# Shaping a nanobody against dihydropteroate synthase

The target is dihydropteroate synthase from Selenomonadaceae, an enzyme of folate synthesis; the sequence used may be a single domain of it.

Target sequence: MINDFSPEILDLNTIDEARQAMQDIHCTDAGIKIMQDKALFKVIKLYDVNSKAANILKQTFLSKGGEVAISRHCADLSKETSDVIIMATIHQYKRAIPVLKMQPWKLKQIAEILTTMIKEV

Starting nanobody: QVQLVESGGGLVQPGGSLRLSCAASGFAFGPSSMTWVRQAPGKGPEWIADIFLGHKDYRDDSTKGRFTISRDNAKNTLYLQMTSLKPEDTALYYCTAFGPGLSYPRDWGFYRGPGTQVTVSS

The predicted pose of the binder on its target:
Amino acid sequence: MINDFSPEILDLNTIDEARQAMQDIHCTDAGIKIMQDKALFKVIKLYDVNSKAANILKQTFLSKGGEVAISRHCADLSKETSDVIIMATIHQYKRAIPVLKMQPWKLKQIAEILTTMIKEV
Amino acid sequence: QVQLVESGGGLVQPGGSLRLSCAASGFAFGPSSMTWVRQAPGKGPEWIADIFLGHKDYRDDSTKGRFTISRDNAKNTLYLQMTSLKPEDTALYYCTAFGPGLSYPRDWGFYRGPGTQVTVSS
């Protein structure tokens, strides 16, 4: 039962690795371009984010199917900053980043940082 | 050079409909995340809808069910169909793109058009 279909957990960390895995099972080039960003999940930590910005980050990524961990103090704004942990596929980052570019409290700068970091994937 | 050019705005009465277009060139349109944004005078920009690789999202509250985003990759054109327009929909509407350049697919850039005015008034 557990060996049916020969299950294997893949450790895909880069676009090239995702593309190669899909090529190995003979996906079309058009299909790979659509799917490759969905095969890559990245967790990015940012430090000392304004608490209002942290709330906006969380709402934005949630609306795209991702997640952001923020301090409990962001709910009542009892502290001015929070570290944040963003958890999303590359596909979700690429949908969230443009929304963040429109927002205050240094979210425009955060969007640019995220753009640079996902480019390296 | 990247260009985004919006059209289809104008003056319309409450309850009316408009279809906005955004013609794009100079970047890889198909793999790009495309967004409609509006900005009323004295207010910050407000995203309306976005579309990227099989996903569409809408601002949940005031636009749900009234606006439809779509794209035609063969024509490099993004659309926003607006119906049941209200005076509070009055704004400058622009498209934005976040996507790869034609030569360097890992270099994603942000692009914004000049916008098209939508005015909903009796």

The site is largely helical. It combines nonpolar target residues (Ile97, Pro98, Val99, Met102) with basic ones (Lys64, Lys94, Arg95, Lys101, Lys119). The nanobody meets it with both framework residues and complementarity-determining loops, or CDRs.

All structures and binding effects here are computed predictions, not measurements. Numbering runs sequentially along each chain, without an antibody scheme. Each trial makes one mutation in the running best, the top binder so far.

## 1. Leucine 102 to glutamate

For leucine 102 to glutamate, the predicted binding outlook is neutral. Neither side chain at this CDR3 position holds a steady contact with the target, which may be why the charge is tolerated. The mutation is not kept.

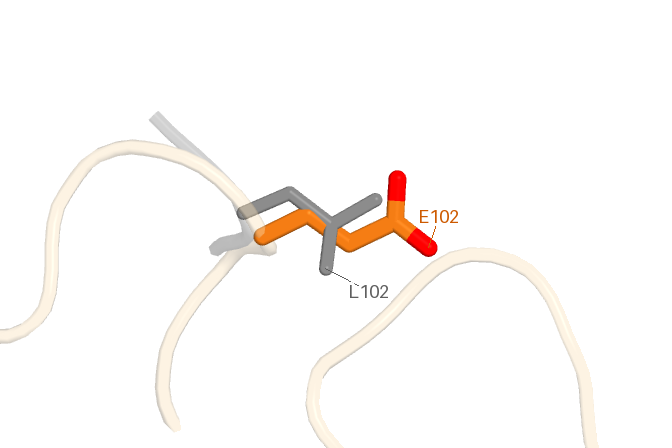
Leucine 102 to glutamate, with the old side chain gray and the new one orange; target residues, blue in close-ups, are too distant to appear. In every panel, a dashed line is a polar contact in that particular model; the discussion ignores those that don't recur across predictions.

## 2. Phenylalanine 98 to glutamate

The computed effect of phenylalanine 98 to glutamate, judged against the running best, is a reduction in binding. The binder's Phe98, in CDR3, rests against target Lys94, Ile97, Pro98 and Thr115. The variant cannot be placed reliably, but a carboxylate plausibly suits this largely nonpolar patch poorly. Phenylalanine stays.

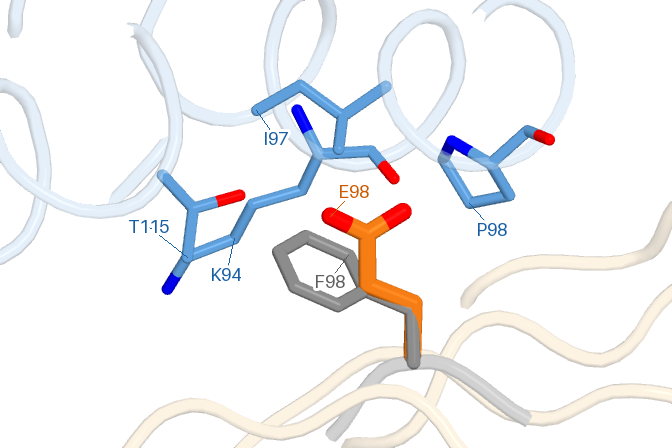
Phenylalanine 98 to glutamate, laid onto the earlier pose, with target Lys94, Ile97, Pro98 and Thr115.

## 3. Tryptophan 108 to tyrosine

In the tryptophan 108 to tyrosine variant, modelled binding is weaker than in the running best. Trp108 of CDR3 lies against target Lys94, while the variant's placement is uncertain. A smaller ring may cover the lysine less well, and tryptophan is retained.

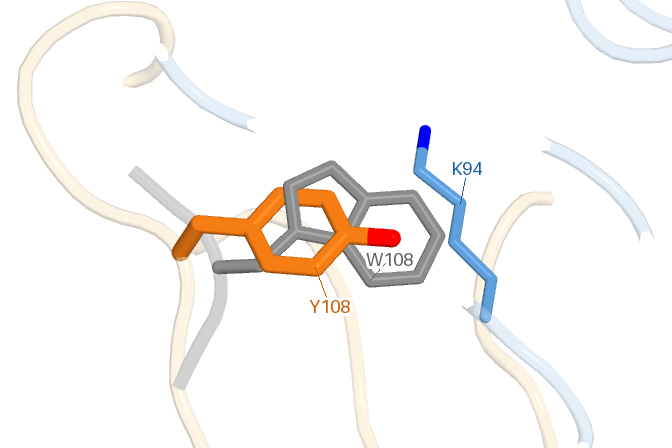
Tryptophan 108 to tyrosine, laid onto the earlier pose, with target Lys94.

## 4. Phenylalanine 52 to valine

The binder carrying phenylalanine 52 to valine is predicted to underperform the running best. In CDR2, Phe52 touches target His91, Lys94 and Arg95 and makes a backbone hydrogen bond to that histidine. No dependable pose emerges with valine, which is probably too short to span these residues. The ring stays.

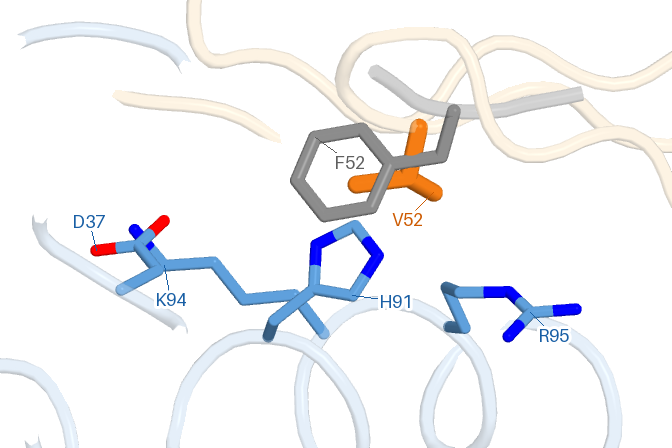
Phenylalanine 52 to valine, with target Asp37, His91, Lys94 and Arg95.

## 5. Tryptophan 108 to leucine

Introduced into the binder, tryptophan 108 to leucine compromises predicted affinity and is dropped. The indole ring that met target Lys94 is gone, and the new contacts are unresolved. Hydrophobic character alone seems insufficient here.

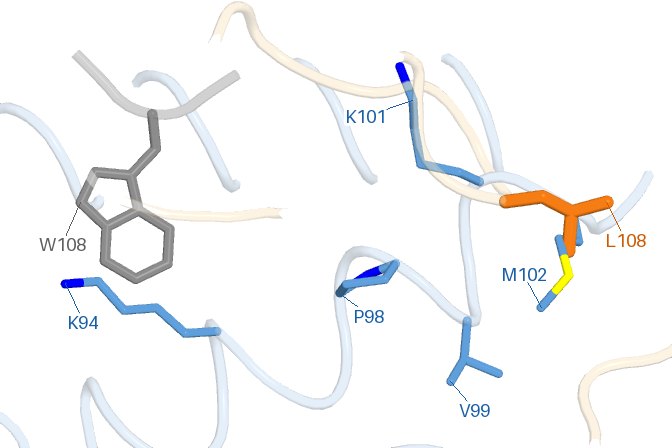
Tryptophan 108 to leucine, laid onto the earlier pose, with target Lys94, Pro98, Val99, Lys101 and Met102.

## 6. Leucine 53 to glutamine

For leucine 53 to glutamine, the expected binding outlook is neutral. Glutamine preserves this CDR2 position's packing against target Ile34 and His91 and adds a hydrogen bond to the latter. The binder's His55 also gains one to target Lys38. These bonds may only repay the cost of taking polar groups out of water. Leucine remains.

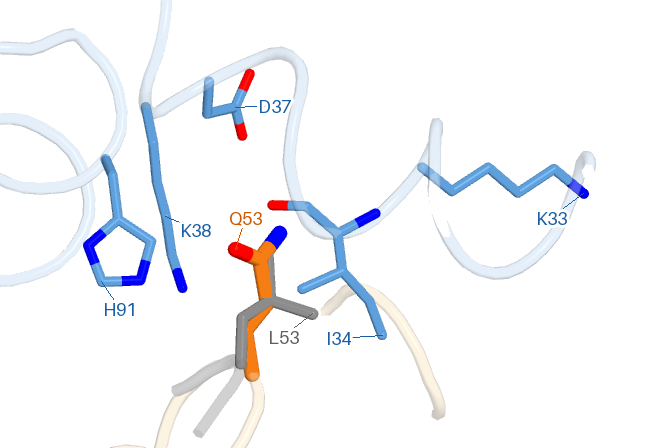
Leucine 53 to glutamine, with target Lys33, Ile34, Asp37, Lys38 and His91.

## 7. Glycine 109 to asparagine

The predicted effect of glycine 109 to asparagine on binding is neutral. This CDR3 position has no lasting target contact before or after, so the added side chain apparently has little to offer. The starting design remains the running best.

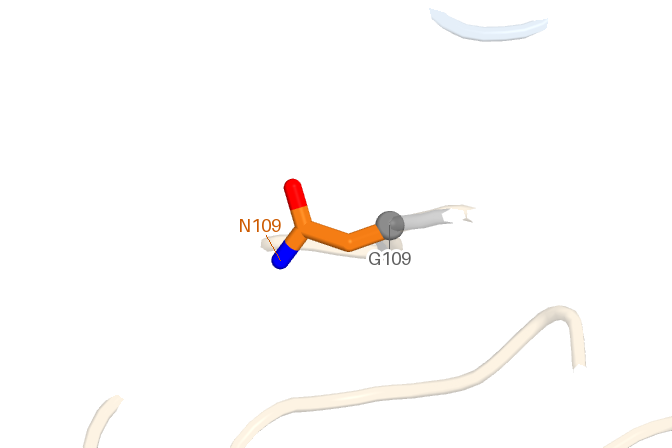
Glycine 109 to asparagine, with no target residue near enough to draw.

## 8. Tryptophan 108 to lysine

In the tryptophan 108 to lysine variant, computed binding is weaker than in the running best. Its pose is uncertain, but losing the ring against target Lys94 is a likely cause, perhaps compounded by repulsion between like charges. It is set aside.

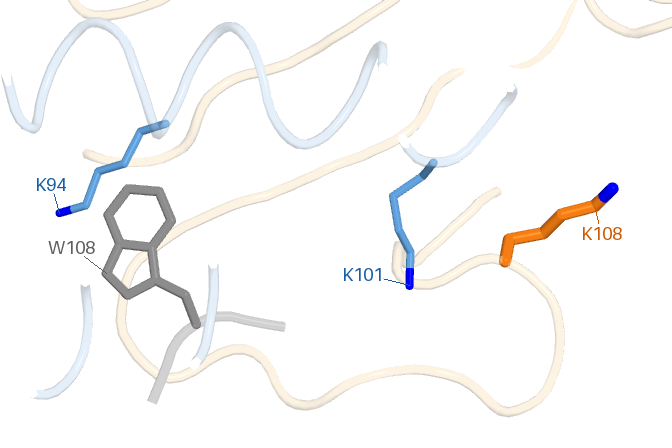
Tryptophan 108 to lysine, laid onto the earlier pose, with target Lys94 and Lys101.

## 9. Phenylalanine 98 to isoleucine

The binder carrying phenylalanine 98 to isoleucine is expected to bind less well than the running best, and is not kept. It finds no reliable placement. Although nonpolar, a branched chain probably cannot reproduce the flat ring's fit around target Ile97 and Pro98.

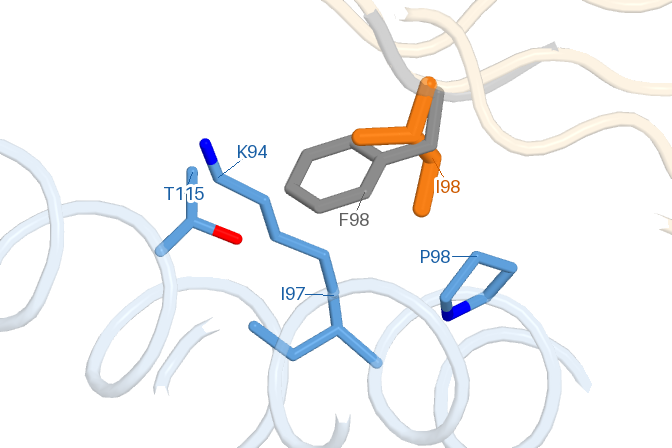
Phenylalanine 98 to isoleucine, laid onto the earlier pose, with target Lys94, Ile97, Pro98 and Thr115.

## 10. Tyrosine 104 to serine

Introduced into CDR3, tyrosine 104 to serine improves predicted affinity. Neither residue steadily touches the target, so the contacts do not explain the gain. This variant becomes the running best, and Ser104 is carried forward.

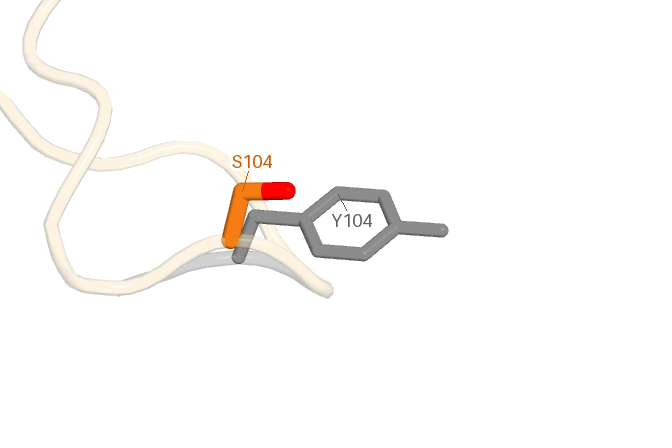
Tyrosine 104 to serine, with no target residue near enough to draw.

## 11. Phenylalanine 98 to serine

For phenylalanine 98 to serine, the predicted binding outlook is strongly negative. The variant has no trustworthy pose. Small, polar serine presumably leaves bare the target surface that the ring covered at Lys94, Ile97, Pro98 and Thr115. Phenylalanine is retained.

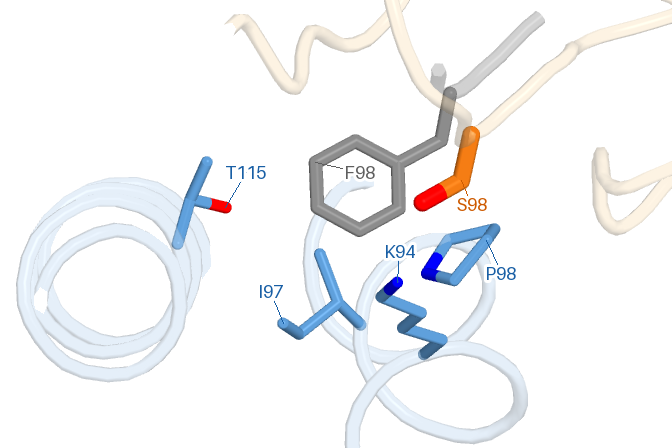
Phenylalanine 98 to serine, with target Lys94, Ile97, Pro98 and Thr115.

## 12. Tryptophan 108 to glutamate

The modelled effect of tryptophan 108 to glutamate is a large reduction in binding. Glutamate could in principle pair with target Lys94, yet no convincing pose appears. This suggests that tryptophan's broad face against the lysine matters more than an opposite charge would. The mutation is discarded.

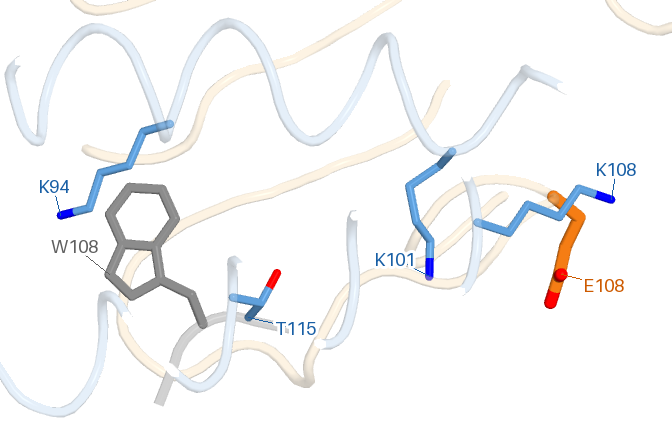
Tryptophan 108 to glutamate, laid onto the earlier pose, with target Lys94, Lys101, Lys108 and Thr115.

## 13. Serine 33 to valine

In the serine 33 to valine variant, predicted binding is much stronger than in the running best. Serine, in CDR1, only grazes target Lys94 and Pro98, whereas valine packs against both. Its methyl groups probably fill space beside the proline ring and the lysine's hydrocarbon stem. Val33 joins Ser104 in the new running best.

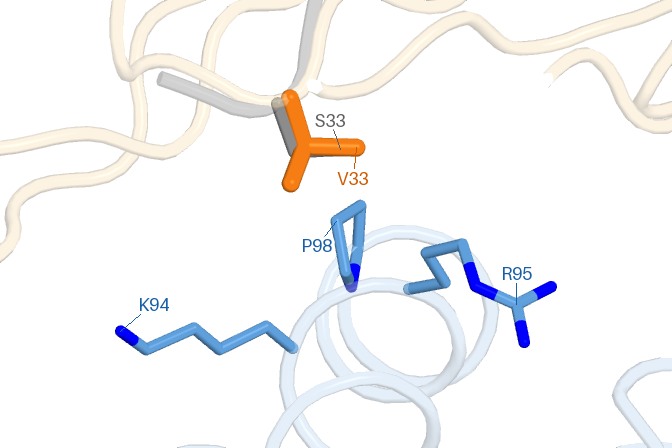
Serine 33 to valine, with target Lys94, Arg95 and Pro98.

## 14. Arginine 106 to tyrosine

The binder carrying arginine 106 to tyrosine falls far below the running best in computed binding. Arg106 of CDR3 lies along target Lys119 and hydrogen bonds to its backbone; tyrosine hardly reaches that residue. The rigid ring seems a poor substitute for a long, flexible hydrogen bond donor. Arginine stays.

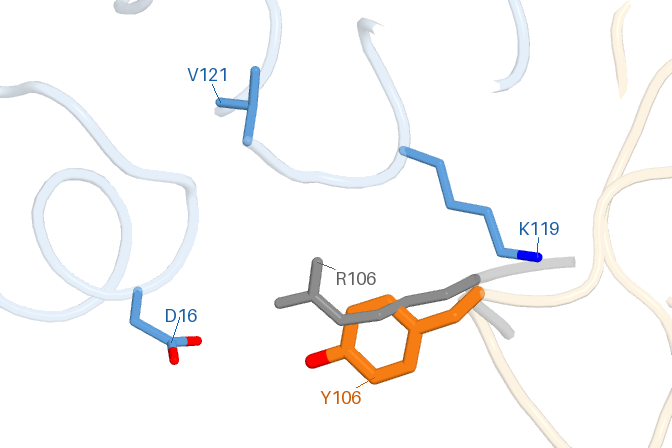
Arginine 106 to tyrosine, with target Asp16, Lys119 and Val121.

## 15. Aspartate 50 to serine

Introduced into CDR2, aspartate 50 to serine lowers expected affinity and is not adopted. Aspartate forms a salt bridge with target Lys64. With serine, the binder sits differently and this position meets target Pro104 instead, suggesting that the charge pair helps set the orientation.

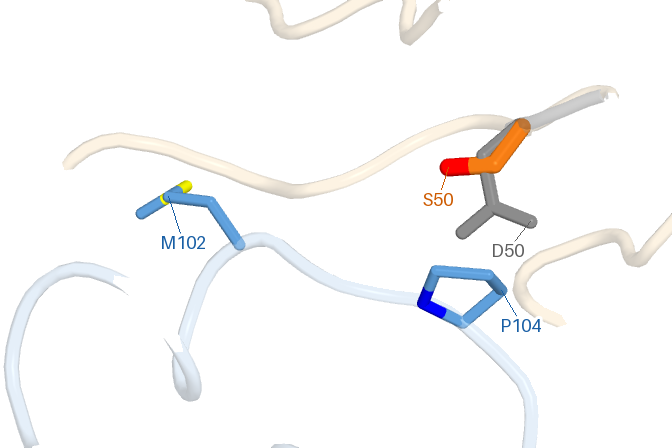
Aspartate 50 to serine, with the old binder laid onto the new pose beside target Met102 and Pro104.

## 16. Phenylalanine 98 to tryptophan

For phenylalanine 98 to tryptophan, the computed binding outlook is strongly negative. Tryptophan still meets target Ile97, Pro98 and Thr115, but not Lys94. Target Lys119 also loses its packing with binder Arg106 and its salt bridge with binder Asp107. The larger ring may displace the CDR3 loop, and it is not kept.

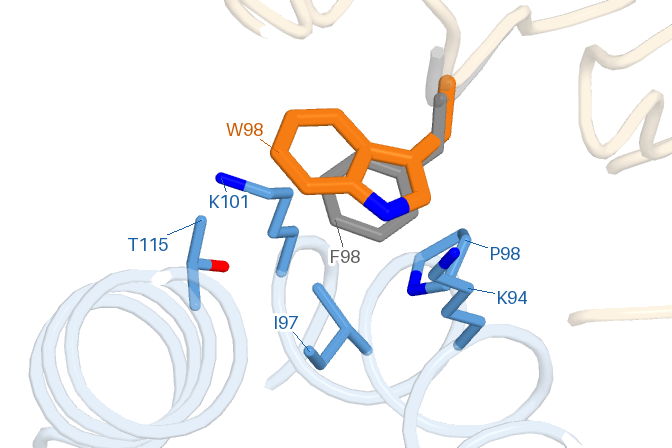
Phenylalanine 98 to tryptophan, with target Lys94, Ile97, Pro98, Lys101 and Thr115.

## 17. Phenylalanine 98 to aspartate

The predicted effect of phenylalanine 98 to aspartate is a large loss of binding. The binder takes a different pose, in which aspartate hydrogen bonds to target His91 and forms a salt bridge with target Arg95. These polar contacts apparently cannot make up for the ring's lost packing. The running best is unchanged.

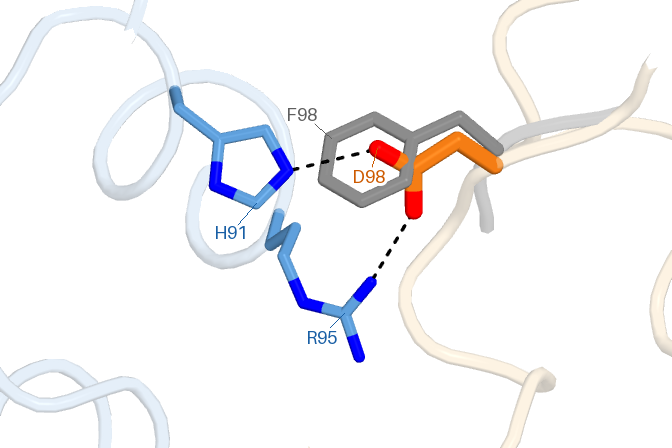
Phenylalanine 98 to aspartate, with the old binder laid onto the new pose beside target His91 and Arg95.

## 18. Phenylalanine 98 to asparagine

In the phenylalanine 98 to asparagine variant, modelled binding is far weaker than in the running best. Its placement is unresolved. Even without a charge, a small amide probably cannot replace the ring against target Ile97 and Pro98. Phenylalanine stays.

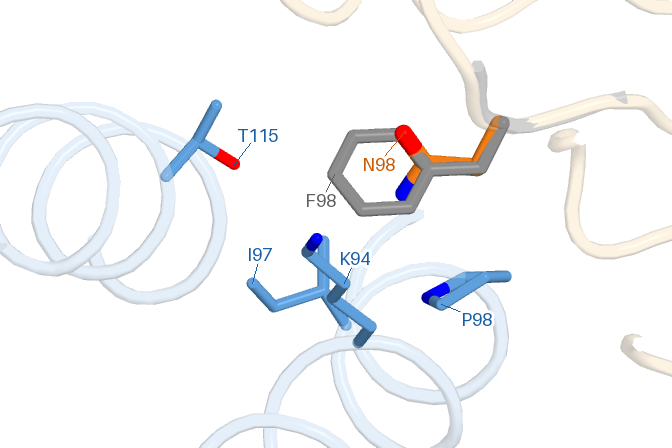
Phenylalanine 98 to asparagine, laid onto the earlier pose, with target Lys94, Ile97, Pro98 and Thr115.

## What this target wants from a binder

The overall best design combines tyrosine 104 to serine with serine 33 to valine. It is predicted to bind far better than the start, and its interface is modelled with confidence.

Final sequence: QVQLVESGGGLVQPGGSLRLSCAASGFAFGPSVMTWVRQAPGKGPEWIADIFLGHKDYRDDSTKGRFTISRDNAKNTLYLQMTSLKPEDTALYYCTAFGPGLSSPRDWGFYRGPGTQVTVSS

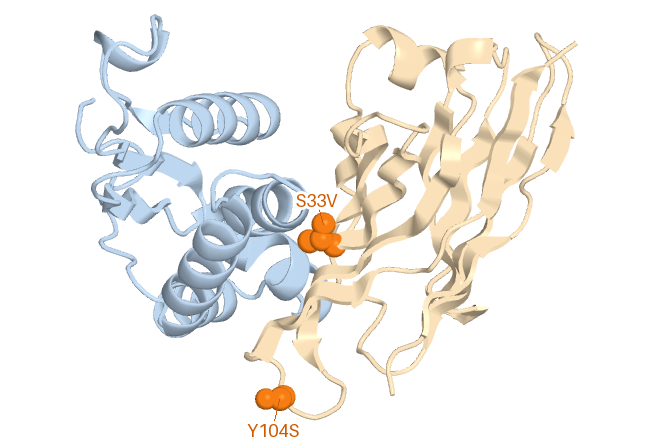
The final complex, with the target pale blue, the binder pale orange and the side chains changed from the start as orange spheres.

The predictions favor closely fitted packing around target Lys94 and Pro98. On the binder, that means a small nonpolar valine at 33, phenylalanine at 52 and 98, and tryptophan at 108. Every replacement tried at 98 and 108 lowers predicted binding, even the aromatic ones. Framework Pro45 and Trp47, both untested, extend the packing to target Met102.

Around this core, the predictions favor keeping the binder's acidic Asp50 opposite target Lys64 and its Arg106 at the backbone of target Lys119. Binder Asp57 and Asp107 make further salt bridges, also untested. Serine is preferred to tyrosine at binder position 104 for reasons the contacts do not reveal, while the mutations tried at 53, 102 and 109 make little difference.

The predictions argue against resizing the core rings, removing those polar anchors, or trading a well-fitted ring for an acid simply because the target is rich in lysine.